The target is small ribosomal subunit protein uS8c from Ostreococcus tauri.

Target sequence: MVNDTISDMLTRLRNAYLADKEQTSLKATRVVKDIAQVLVQEGFLGPIEQEENGFFTVNLKRGVKQFERVSTPGVRVYANHKQLQPVLNGMGVAVISTSQGIMTDRKARALGIGGEVLCKIW

Starting minibinder sequence: SEEEERNFLEDLKNPEMILVYAIISLGRLPYVRELMSEEEYERLEKQLEEIRKAMEAGDASEEEKDEYRKTLLKVFRYIMRNIQ

A model of the two together, with the target as the first chain:
Amino acid sequence: MVNDTISDMLTRLRNAYLADKEQTSLKATRVVKDIAQVLVQEGFLGPIEQEENGFFTVNLKRGVKQFERVSTPGVRVYANHKQLQPVLNGMGVAVISTSQGIMTDRKARALGIGGEVLCKIW
Amino acid sequence: SEEEERNFLEDLKNPEMILVYAIISLGRLPYVRELMSEEEYERLEKQLEEIRKAMEAGDASEEEKDEYRKTLLKVFRYIMRNIQ
């Protein structure tokens, strides 16, 4: 909860979308940056802007319904490449922490690797 | 693929999923704008907005829902062509 930086990220995003904001600030940790970059590459978030005072700004895009936390410090969730199911038939994404870095479920499946399922966005 | 389309249509049997996919499709449509004419883009955007409003209001007939499913499938095909 308080010690879960990914949950904090998703809460900040959720709140910003509910408030119909154009941008929000996220903590500038390695994991949060990696997840944000995946979401930018996948078209769920707009460009990442300046990092200042331990936070960075990300622009938001419409058409996102849910930011779901999957694996938590108290209950870890792992999947191999065969267990990774498409989110909304591929219109959403799962973010996976693998030995090769943080990536989408589609990329992890293509590489034949699994990992920790951090969150799902759709 | 045909499997992905079949699974998508299976999801759409649940009316709540019609709304979910309309919302997601509205966000994804701009990314595939170059795959269609300006005229088709405007038509699809308008149709998706109509779907979202009707499903939020709970006013859609079974016949209207069938038409919404057809529109959503068309947009799904555009989106899946453009996603890696």
């Amino acid at each position: 909860m308080v010690n879960d930086t990914i949950s904090d990220m998703l809460t900040r995003l959720r709140n910003a979308y509910l408030a119909d904001k154009e941008q929000t600030s996220l903590k500038a940790t390695r994991v949060v940056k990696d997840i944000a970059q995946v979401l930018v590459q996948e078209g769920f978030l707009g460009p990442i802007e300046q990092e200042e005072n331990g936070f960075f700004t990300v622009n938001l895009k419409r058409g996102v319904k849910q930011f779901e936390r999957v694996s938590t410090p108290g209950v870890r969730v792992y999947a191999n490449h065969k267990q990774l199911q498409p989110v909304l038939n591929g219109m959403g994404v799962a973010v996976i922490s693998t030995s090769q870095g943080i990536m989408t479920d589609r990329k992890a499946r293509a590489l034949g690797i699994g990992g920790e399922v951090l969150c799902k966005i759709w | 693929s045909e499997e992905e389309e079949r699974n998508f249509l299976e999801d759409l049997k649940n009316p709540e999923m019609i709304l979910v996919y309309a919302i997601i499709s509205l966000g994804r449509l701009p990314y595939v704008r170059e795959l269609m004419s300006e005229e088709e883009y405007e038509r699809l955007e308008k149709q998706l907005e109509e779907i979202r409003k009707a499903m939020e209001a709970g006013d859609a007939s079974e016949e209207e829902k069938d038409e919404y499913r057809k529109t959503l499938l068309k947009v799904f095909r555009y989106i899946m062509r453009n996603i890696q």

Every structure and binding outcome here is computed, and none has been measured.

## Candidate 1

What does I23→R/R28→Q do to the starting binder?

Predicted affinity is lower, so the start remains the baseline. In binder helix 2, R28 lies against target F44, while I23 grazes target G63 and K65. The candidate cannot be placed reliably, but an arginine near K65 may be repelled, and glutamine may cover F44 less well.

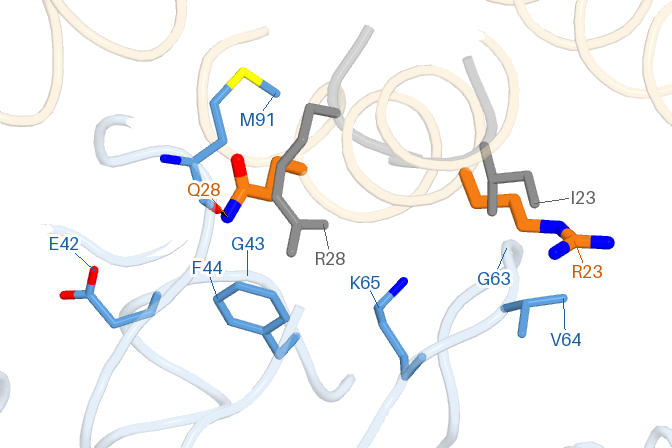
I23→R/R28→Q near target F44, G63 and K65, with old side chains gray, new ones orange and target residues blue. In every panel, a dashed line is a polar contact in that particular model; some don't hold up in repeat predictions, and the text doesn't count them.

## Candidate 2

How does Y31→A/I79→V fare?

The modelled interaction gets much stronger, and this becomes the baseline. Binder Y31 touches target G43 and hydrogen-bonds to K61, whereas alanine makes no lasting contact. In helix 4, V79 keeps isoleucine's contact with target M91. Binder V20 now reaches target K65 and L88, and binder I24 reaches target F44. Removing bulk may let helix 2 settle closer, though neither change is tested alone.

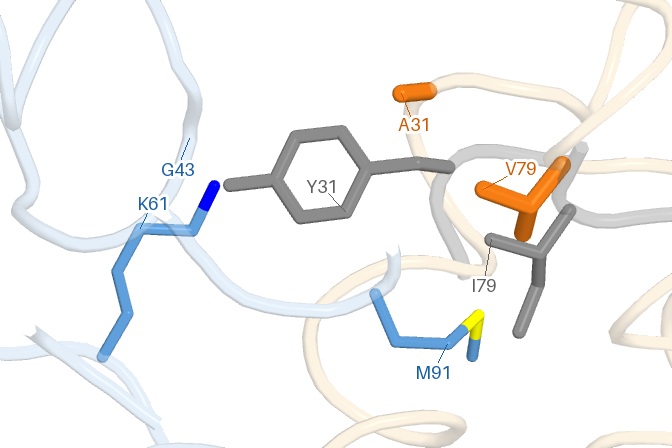
Y31→A/I79→V beside target G43, K61 and M91.

## Candidate 3

What follows from E49→W/I83→Q?

The pair is expected to hurt greatly. Tryptophan removes binder E49's salt bridge to target R62, and binder L26 and E45 lose that arginine too. Q83 keeps isoleucine's contact with target R106 and adds hydrogen bonds to it and the G90 backbone. These gains apparently cannot offset the losses around R62.

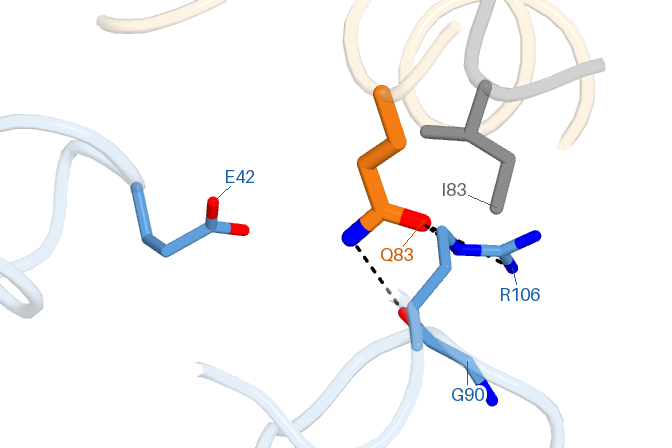
I83→Q with target E42, G90 and R106.

## Candidate 4

Does F76→H/I83→L, in helix 4, help or hurt?

It is expected to hurt. Binder F76 rests against target N89 and M91; histidine keeps M91 and hydrogen-bonds to the N89 backbone. L83 still meets target R106. However, binder V20 and I24 lose target L88, and I24 also loses target F44, suggesting a poorer seat for helix 2.

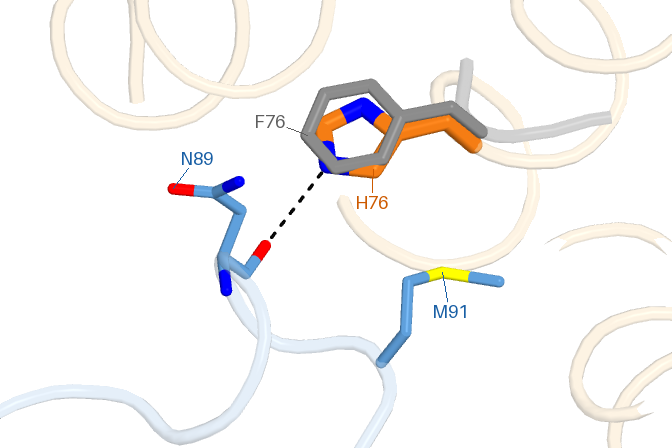
F76→H beside target N89 and M91.

## Candidate 5

What happens with Y21→L/S25→L?

Predicted affinity is far lower. Binder Y21 lies against target L88 and M91 and hydrogen-bonds to N89, while binder S25 only brushes M91. No dependable bound arrangement emerges. Leucine cannot supply tyrosine's hydrogen bond, and a larger residue at 25 may crowd the interface.

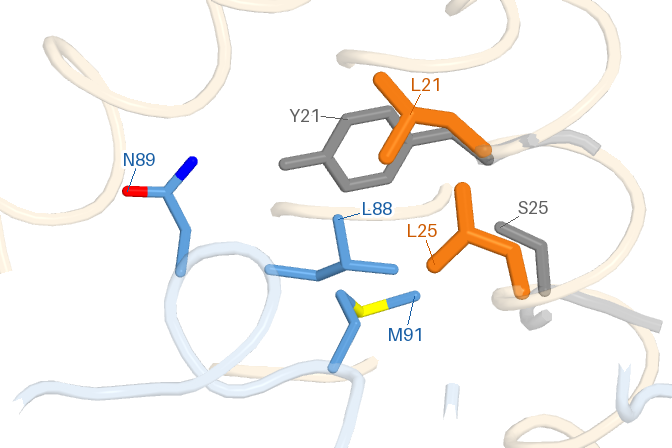
Y21→L/S25→L laid onto the baseline's pose, near target L88, N89 and M91.

## Candidate 6

How does R28→N/I83→W compare with the baseline?

The modelled interaction gets much weaker. Binder R28 covers target F44 and hydrogen-bonds to the backbone of E42 and G43. The shorter asparagine bonds to the target's M91 backbone instead. W83 retains target R106 and adds E42, but binder V20 and I24 lose target L88. Arginine's reach may matter, although tryptophan's bulk could also contribute.

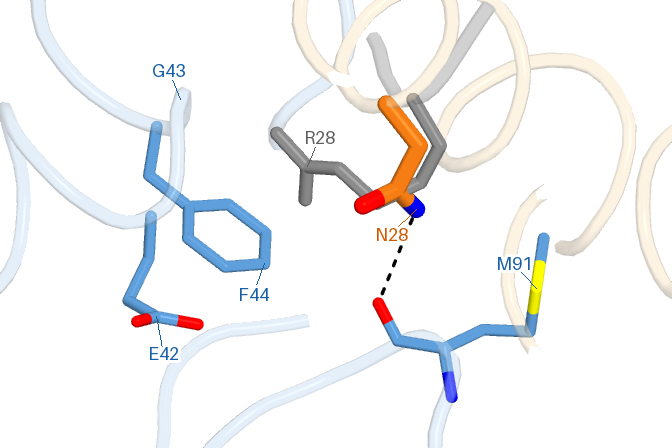
R28→N with target E42, G43, F44 and M91.

## Candidate 7

What is the effect of Y21→E/E45→Q?

It is expected to hurt severely. The candidate's placement is too uncertain to assign contacts. Glutamate would put a charge where binder Y21 covers nonpolar target L88 and M91, and neutral glutamine cannot preserve binder E45's salt bridge to target R62.

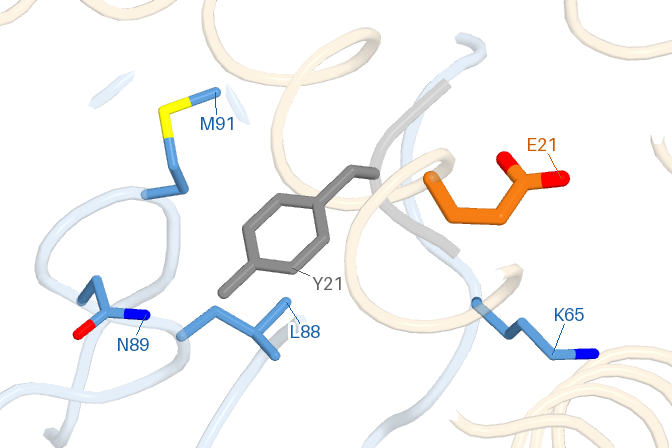
Y21→E laid onto the baseline's pose, near target K65, L88, N89 and M91.

## Candidate 8

Where does N7→H/I24→Y take the design?

Predicted affinity falls sharply. Binder N7 only skims target N89, but I24 nestles among target F44, L88, M91 and W122. Tyrosine may be too large for this hydrophobic hollow, though there is no trustworthy model of the complex to confirm it.

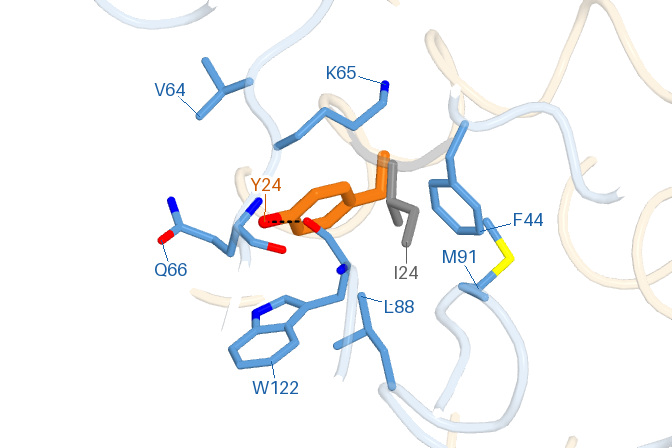
I24→Y among target F44, L88, M91 and W122.

## Candidate 9

What does E4→L/I24→V do?

Predicted affinity is higher, and both changes enter the baseline. In helix 1, E4 has no stable partner, whereas leucine rests on target P86 and N89. V24 keeps target L88, M91 and W122 but gives up F44. The new nonpolar contact plausibly outweighs that loss, although the two changes are not separated.

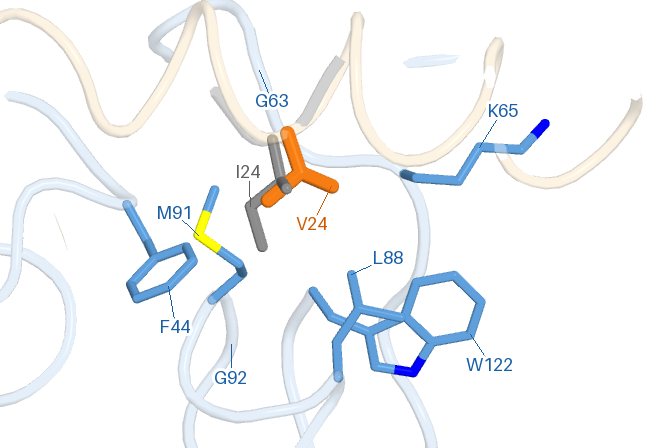
I24→V among target F44, L88, M91 and W122.

## Candidate 10

How does the binder respond to P30→D/N82→Y?

Predicted affinity is about the same, so neither change is kept. The original residues do not steadily engage the target. D30 forms a salt bridge with target K61, and Y82 hydrogen-bonds to target E42 and the Q41 backbone. Such polar contacts may only repay the cost of displacing water.

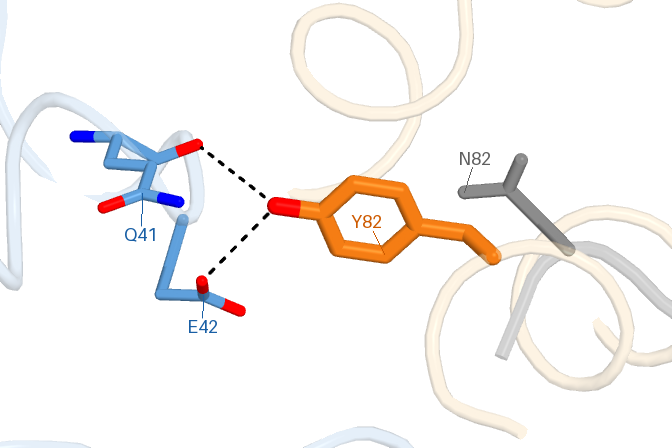
N82→Y beside target Q41 and E42.

## Candidate 11

What comes of G27→W/M80→L?

The modelled interaction gets far weaker. Binder G27 sits just within reach of target G43, R62 and G63, and binder M80 lies on target G90. The new contacts are uncertain, but tryptophan may not fit glycine's space, and branched leucine may follow the target loop less well than methionine.

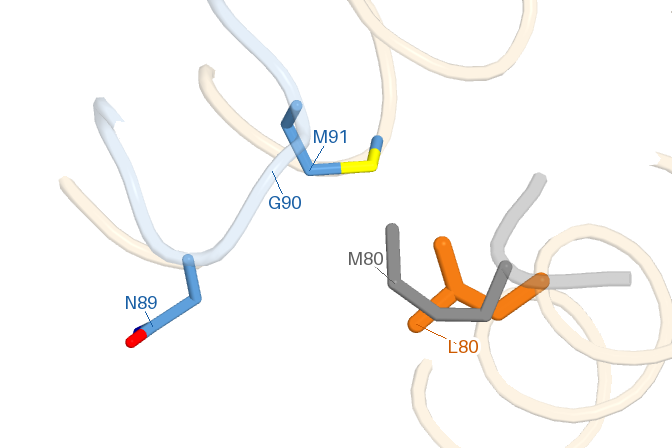
M80→L laid onto the baseline's pose, near target N89, G90 and M91.

## Candidate 12

Does L4→E/I23→E raise or lower predicted affinity?

It lowers predicted affinity greatly. Binder position 4 loses its packing against target P86 and N89. I23 touches target G63 and K65; glutamate keeps K65 and forms a salt bridge with it. Meanwhile, binder L26 leaves target R62 and binder E45 loses its salt bridge there, so the new charge pair appears to be a poor trade.

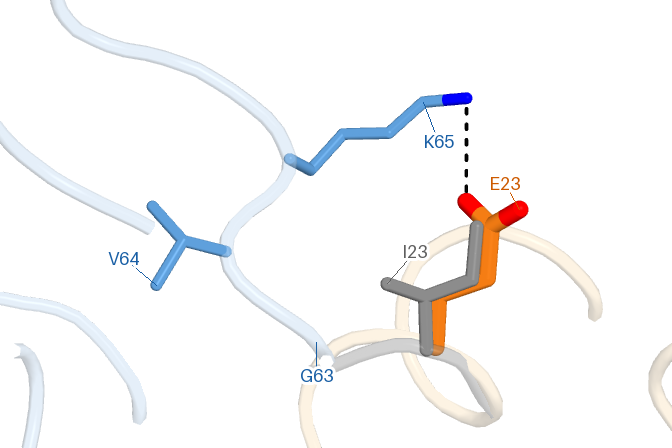
I23→E with target G63, V64 and K65.

## Candidate 13

How does R28→F/M80→D fare?

These changes are expected to hurt badly. Binder R28 hydrogen-bonds to the target's G43 backbone and lies across F44 and M91. The candidate has no reliable docked position, but phenylalanine cannot make that bond, and aspartate would bring charge to where binder M80 covers target G90.

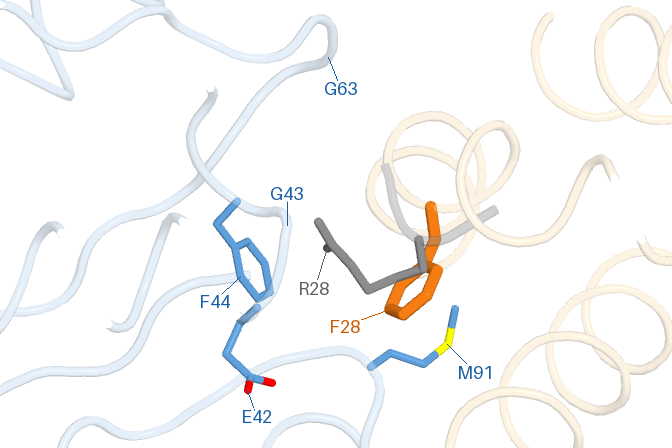
R28→F near target G43, F44 and M91.

## Candidate 14

What about I23→D/M80→Q?

Predicted affinity is much lower. Binder I23's packing on target G63 and K65 fades to a glancing contact with V64 and K65. Unlike methionine, Q80 scarcely reaches target G90. Binder R28 shifts its hydrogen bonds, and L26 loses target R62. Both changed sites seem to prefer nonpolar side chains.

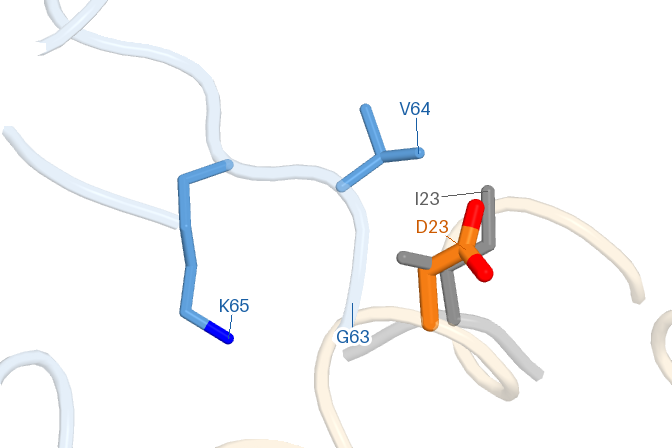
I23→D beside target G63, V64 and K65.

## Candidate 15

What results from I23→S/L26→D?

The modelled interaction weakens greatly. Serine trades isoleucine's packing for a hydrogen bond to the target's V64 backbone. Binder L26 lies along target R62, but aspartate hardly meets it despite the opposite charge, and binder E45's salt bridge to it disappears. Lost nonpolar contact is a likely cause.

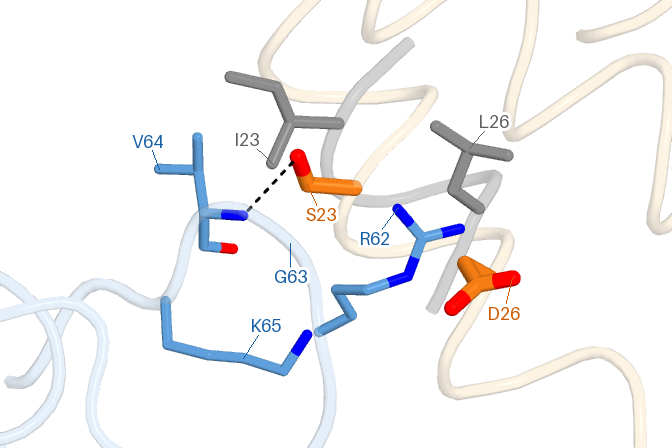
I23→S/L26→D with target R62, G63, V64 and K65.

## Candidate 16

Is N7→L/V20→L expected to help or hurt?

It is expected to hurt a great deal. Binder position 7 only grazes target N89 either way. V20 sits on target W122, whereas leucine meets K65 and L88 instead. Binder I23, V24 and L26 lose target K65, L88 and R62 respectively, suggesting that the longer side chain displaces helix 2.

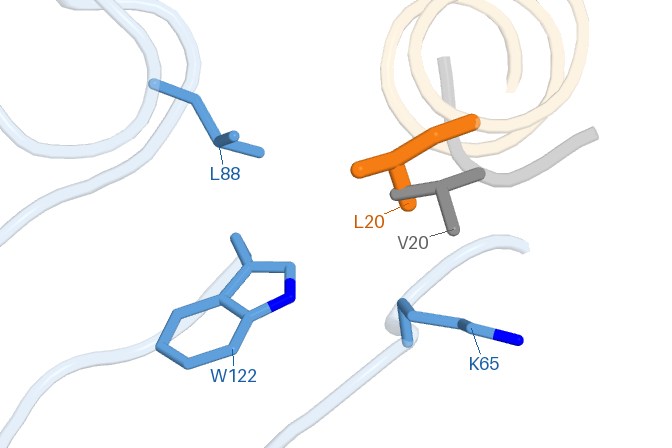
V20→L near target K65, L88 and W122.

## What the predictions favor

The best design is candidate 9, which carries E4→L/I24→V/Y31→A/I79→V and has far higher predicted affinity than the start.

Its sequence: SEELERNFLEDLKNPEMILVYAIVSLGRLPAVRELMSEEEYERLEKQLEEIRKAMEAGDASEEEKDEYRKTLLKVFRYVMRNIQ

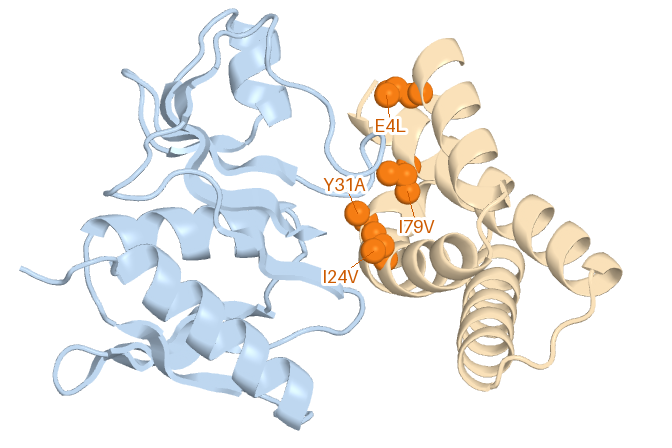
The final complex, with the target pale blue, the binder pale orange and side chains that differ from the start as orange spheres.

Because the changes come in pairs, preferences at single positions are inferences. Binder helix 2 carries the core of the interface against target L88, M91 and W122. Here the predictions favor compact, branched hydrophobic residues at 20 and 24, and tyrosine at 21, which also hydrogen-bonds to target N89. Arginine suits 28, reaching both target F44 and the neighboring backbone.

Around that core, they favor nonpolar binder residues: L4 by target P86 and N89, I23 by target G63 and K65, F76, V79 and M80 along the target's N89 to M91 loop, and I83 by target R106. Target R62 is best served by binder L26 together with the acidic E45 and E49 of helix 3.

The predictions argue against extra bulk at binder positions 20, 24 and 27, charge at 21, polar or charged residues at 23, 26 and 80, and giving up established packing for a new hydrogen bond or salt bridge.